Target, an OmpA-like domain-containing protein: MNEKETELLDTGKITVRDIKFETAKWNILPESYKVLDEVGTILIQWPELRVEIGGHADARGSDAYNHDLSHKRANSVLEYLTGKFPGISTSQYTAVGYGESQPVAPNTTVEGMAKNRRVEFKVLNTEVLKKEQERRRTLKKGE

Starting nanobody, numbered sequentially along the chain: QVQLQESGGGLVQPGGSLRLSCAASGTTSFSFAAGWYRQAPGKERELVASILRNGRAFYAESVEGRFTISRDNVKNTLYLQMNSLKPEDTAMYYCRDQLTDSWGQGTQVTVSS

All structures and effects described here are predictions from a structural model and have not been verified by experiment.

The binder mutant D101E is predicted to bind more tightly than the starting design. In CDR3, D101 has no steady contact with the target, whereas E101 hydrogen-bonds to S89 and the backbone of T90 in a target loop. The extra methylene probably brings the carboxylate within reach. Binder Q98 loses its hydrogen bond to the backbone of target T82, but the gain appears to outweigh this. The mutant becomes the reference, the best design so far, on which new mutants are built and against which they are compared.

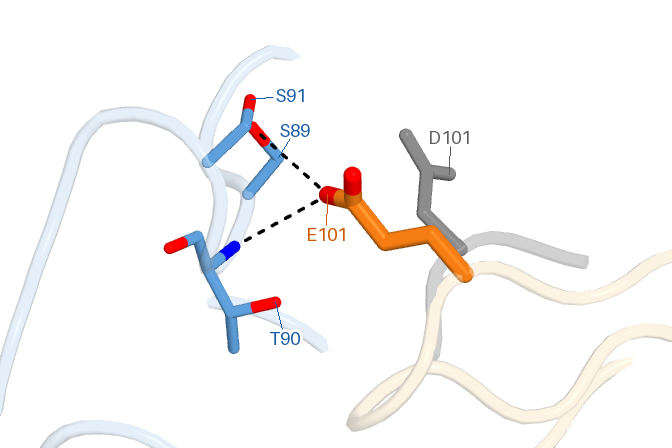
D101E beside target S89, T90 and S91, with the old side chain gray, the new one orange and target residues blue. Here and below, any dashes link polar atoms that lie close in one sampled model; a bond that most other predictions lack is treated as absent in the text.

L52T/N54I/R56H ranks far lower than the reference. These CDR2 substitutions replace L52, which lies against target E79 and Y80, N54, which hydrogen-bonds to target N27, and R56, which rests on target Y33. The mutant cannot be placed reliably, so its contacts are unknown. Threonine offers less nonpolar surface and isoleucine has no side-chain hydrogen bonding, but no single substitution can be blamed.

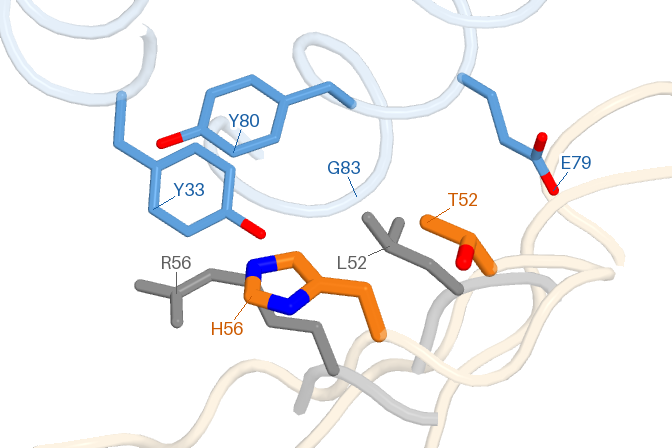
R56H and L52T with target Y33, E79, Y80 and G83.

Predicted binding is stronger with A34V/R56L/L99R. L56 keeps the contact with target Y33 and adds target Y80, a good match of aliphatic side chain to aromatic rings. R99 retains the backbone hydrogen bond to target T90 and gains a bond to target N75. Position 34 in CDR1 makes no steady contact before or after. The individual contributions are unresolved, and all three substitutions enter the reference.

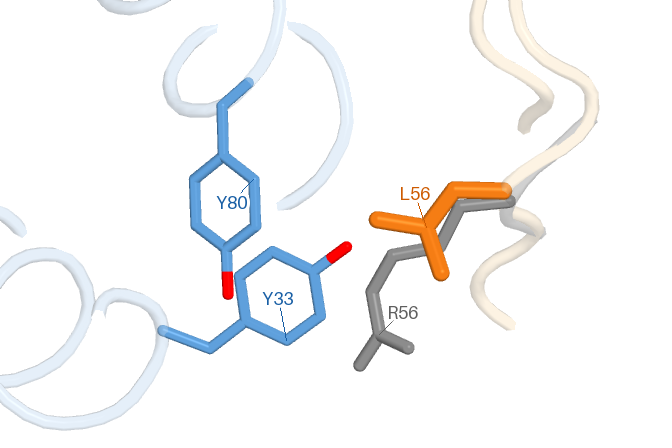
R56L with target Y33 and Y80.

F32L/S50V/R99K is computed to be very unfavorable. In the reference, F32 of CDR1 sits against target L78, E79, T82 and T90, while S50 of CDR2 touches target G83 and hydrogen-bonds to its backbone. No dependable binding mode emerges for the mutant. Losing the ring or the serine hydroxyl could be responsible, and lysine may not reproduce the bond from R99 to target N75.

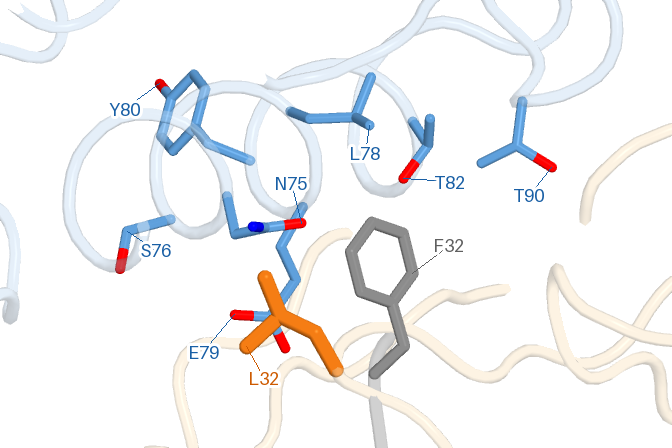
F32L overlaid on the reference pose, near target L78, E79, T82 and T90.

For F32Y/S50D/L56F, the predicted effect is strongly negative. The mutant's position on the target is uncertain. Aspartate would put a negative charge where serine bonds to the backbone of target G83, and the other substitutions add bulk to side chains already in contact with target helices.

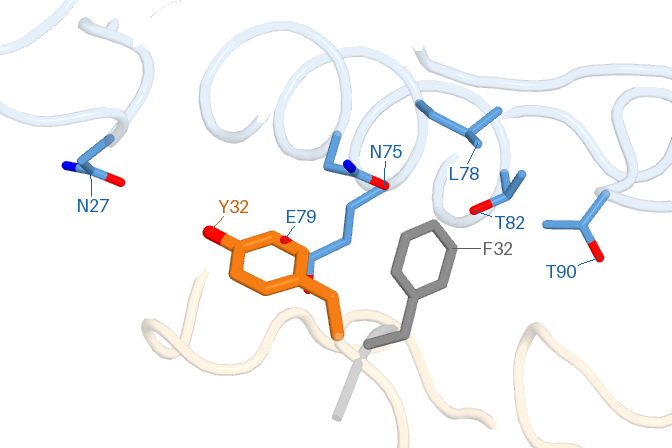
F32Y overlaid on the reference pose, near target N75, L78, E79, T82 and T90.

F32Y alone is predicted to bind more weakly. Tyrosine keeps the packing against target L78 and E79 and hydrogen-bonds to both the side chain and backbone of target N75, but it gives up target T82 and T90. The hydroxyl seems to draw the ring toward a polar partner at the cost of more useful packing. The drop is smaller than for F32Y/S50D/L56F, suggesting that S50D, L56F or both add to that mutant's penalty.

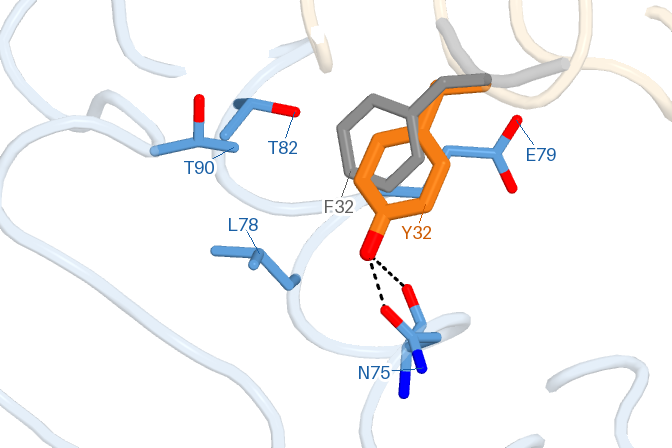
F32Y with target N75, L78, E79, T82 and T90.

F32R/S50P/L52K ranks much lower. With no reliable complex to inspect, the explanation is tentative: charged side chains replace two hydrophobic ones that flank target E79, and proline removes the hydroxyl at position 50 while constraining the binder backbone. The nearby glutamate does not appear to compensate.

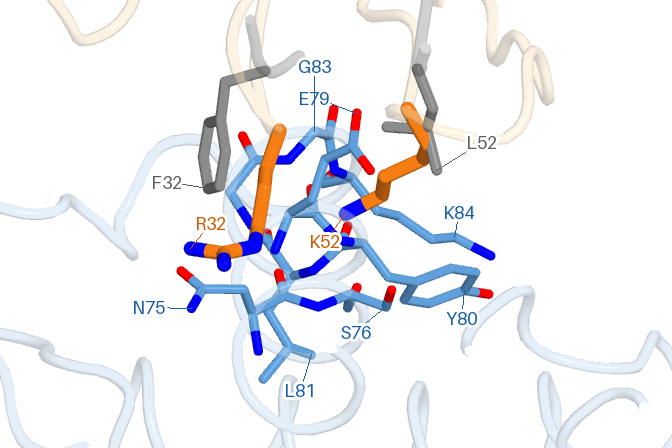
F32R and L52K overlaid on the reference pose, near target E79, Y80 and T82.

S29A/S31L/Q98F is computed to be favorable. Q98 in CDR3 only grazes target T82 and T90, whereas F98 lays its ring against target T82 and G83 and makes a backbone hydrogen bond to target T90. Glycine has no side chain, which plausibly lets a flat ring approach the helix closely. Binder R53 loses its packing against target E79, and CDR1 positions 29 and 31 remain without steady contacts. The contacts point to Q98F, although it is not tested alone. All three substitutions are carried into the reference.

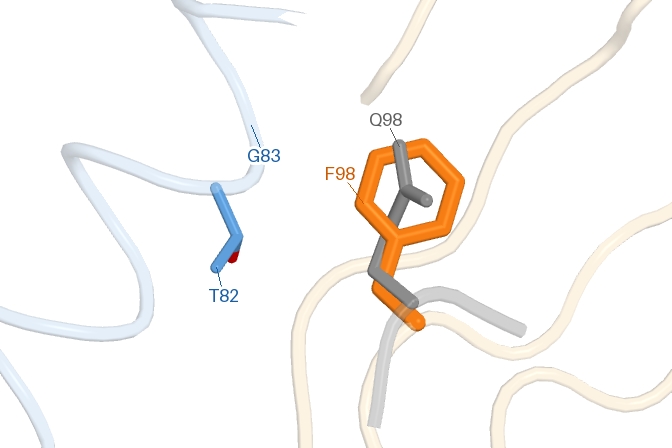
Q98F with target T82 and G83.

Predicted binding is much weaker for F32Y/S50N/L52Q. The model finds no convincing placement. F32Y is already unfavorable by itself in the previous reference; in addition, asparagine may crowd target G83, and glutamine puts a polar group where leucine meets target Y80.

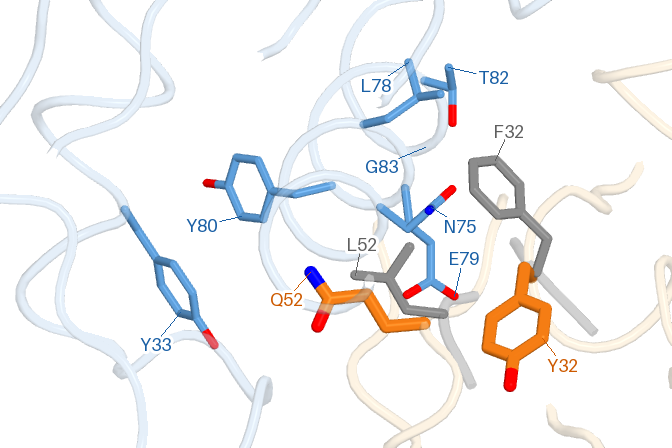
F32Y and L52Q overlaid on the reference pose, near target L78, E79, Y80 and T82.

L52R/R53H/F58W has a large negative predicted effect. All three CDR2 positions face the same target helix: L52 touches its E79 and Y80, the R53 backbone bonds to its E79, and F58 covers its Y80, G83 and K84. The new contacts cannot be determined, but the larger arginine and tryptophan may not fit this surface.

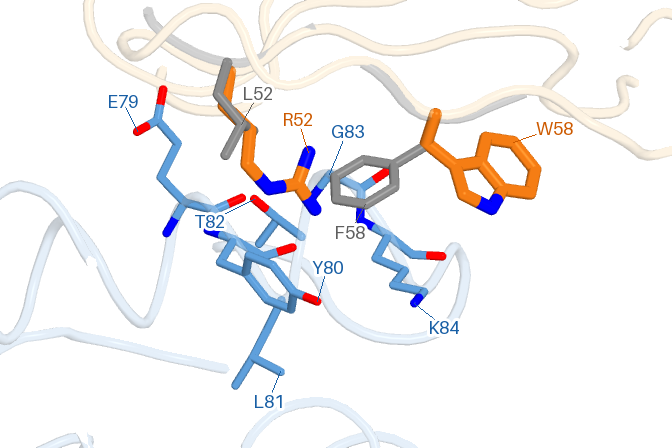
L52R and F58W overlaid on the reference pose, near target E79, Y80, G83 and K84.

F32K/F58L/F98Y is predicted to bind far more weakly. It alters three phenylalanines that together cover much of the target helix from L78 to K84. Two rings disappear and the third gains a hydroxyl, so poorer hydrophobic packing is a reasonable guess, though the mutant complex is too uncertain to confirm it.

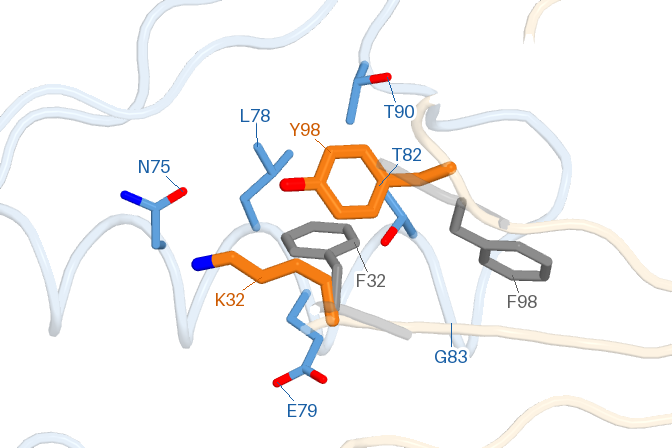
F98Y and F32K overlaid on the reference pose, near target L78, E79, T82 and G83.

S50M/F98Q/R99S ranks far below the reference. It has no well-defined binding mode. Methionine needs more room than serine beside target G83, F98Q removes the ring from target T82 and G83, and S99 is probably too short to reach target N75.

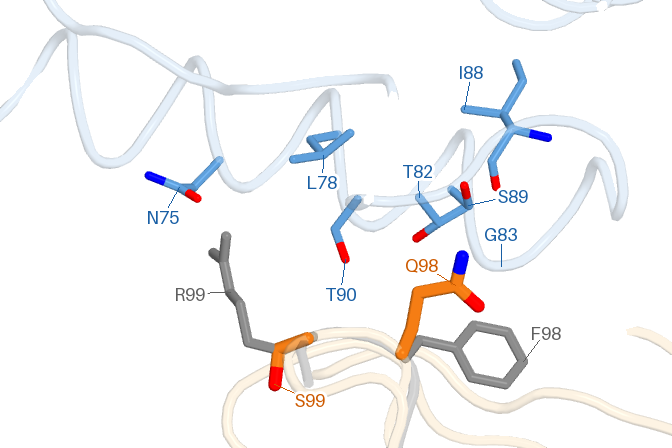
F98Q and R99S overlaid on the reference pose, near target N75, T82, G83 and T90.

S50E/L52I/R99Y is computed to be highly unfavorable. Its contacts cannot be assigned with confidence. Glutamate brings both length and charge to the close approach at target G83, isoleucine reshapes the surface offered to target E79 and Y80, and tyrosine puts a bulky ring near target N75 and T90. Any of these could contribute.

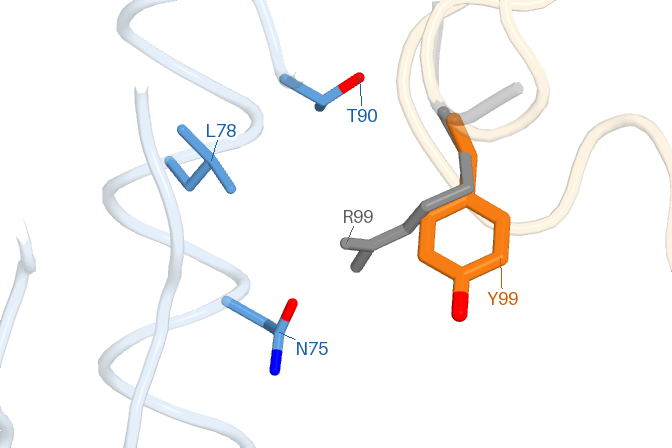
R99Y overlaid on the reference pose, near target N75, L78 and T90.

With F32T, predicted binding is much weaker. Threonine touches only target E79, losing the ring's contacts with target L78, T82 and T90. The change also spreads: S50 stops packing against target G83, and R99 loses its bond to target N75. This single substitution suggests that the phenyl ring helps seat the other binding loops as well as its own.

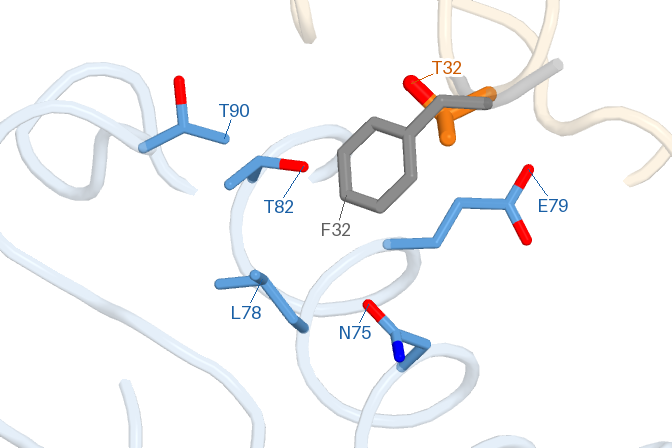
F32T with target N75, L78, E79, T82 and T90.

R99N leaves predicted binding about the same. Asparagine keeps the backbone hydrogen bond to target T90 but loses the bond to target N75, which binder F32 now touches. The arginine side chain therefore seems dispensable here. With no clear gain, the reference keeps R99.

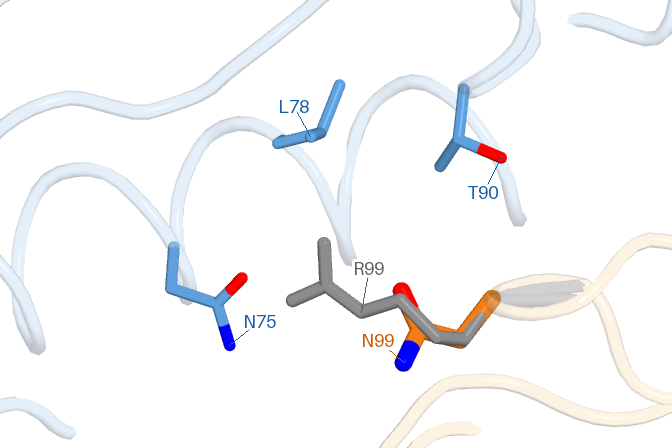
R99N with target N75, L78 and T90.

The predicted effect of N54D/L56Y/E101G is strongly negative. In the reference, E101 hydrogen-bonds to target S89, T90 and S91, including the backbone of the latter two, and glycine has no side chain to sustain this network. The other substitutions may disturb the bond to target N27 and the packing against target Y33 and Y80. The mutant has no trustworthy modelled complex, and the three effects cannot be separated.

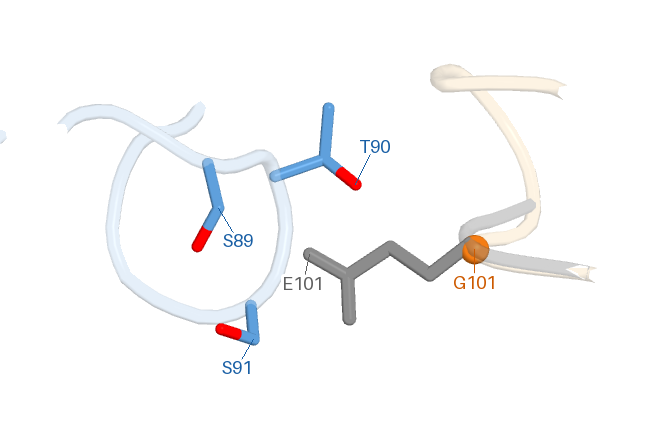
E101G overlaid on the reference pose, near target S89, T90 and S91.

F32V/S50T/R53M is predicted to bind much more weakly. Its placement is unresolved. Valine resembles threonine in size and shape, so it may likewise leave target L78, T82 and T90 uncovered. T50 keeps a hydroxyl but adds a methyl near target G83, and M53 removes a positive charge near target E79.

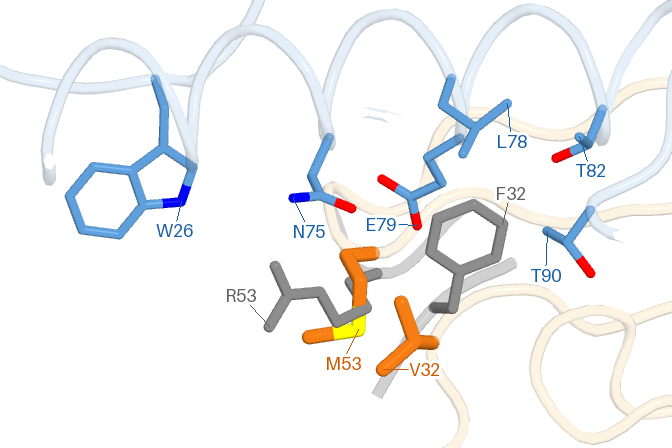
F32V and R53M overlaid on the reference pose, near target L78, E79, T82 and T90.

The best design overall is S29A/S31L/A34V/R56L/Q98F/L99R/D101E. It ranks far higher than the starting nanobody, and its interface is predicted with confidence.

Final sequence: QVQLQESGGGLVQPGGSLRLSCAASGTTAFLFAVGWYRQAPGKERELVASILRNGLAFYAESVEGRFTISRDNVKNTLYLQMNSLKPEDTAMYYCRDFRTESWGQGTQVTVSS

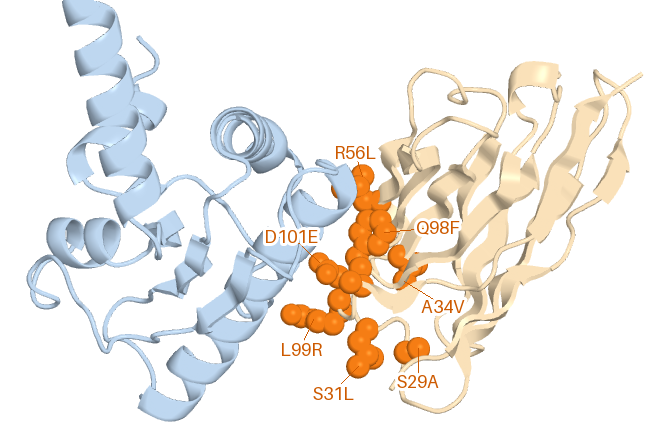
The final complex, with the target pale blue, the binder pale orange and side chains that differ from the start as orange spheres.

The predictions favor a binder that covers the target helix around L78 to K84 with hydrophobic side chains and meets the target loop at S89 to S91 with hydrogen bonds. Single substitutions give the clearest evidence at two binder positions: phenylalanine at 32 ranks above tyrosine and far above threonine, and glutamate at 101 ranks above the shorter aspartate. Combined substitutions support, less directly, F98 and F58 against that helix, L52 and L56 against the target's tyrosines, a small hydrogen-bonding serine at 50 beside target G83, and N54 near target N27. Binder position 99 accepts arginine or asparagine, both of which keep its backbone bond to target T90.

The predictions argue against shrinking the ring at binder position 32 or trading its packing for hydrogen bonds. Replacing S50, L52 or F58, or removing the E101 side chain, also looks risky: every mutant that does so ranks far lower, although each carries other substitutions too.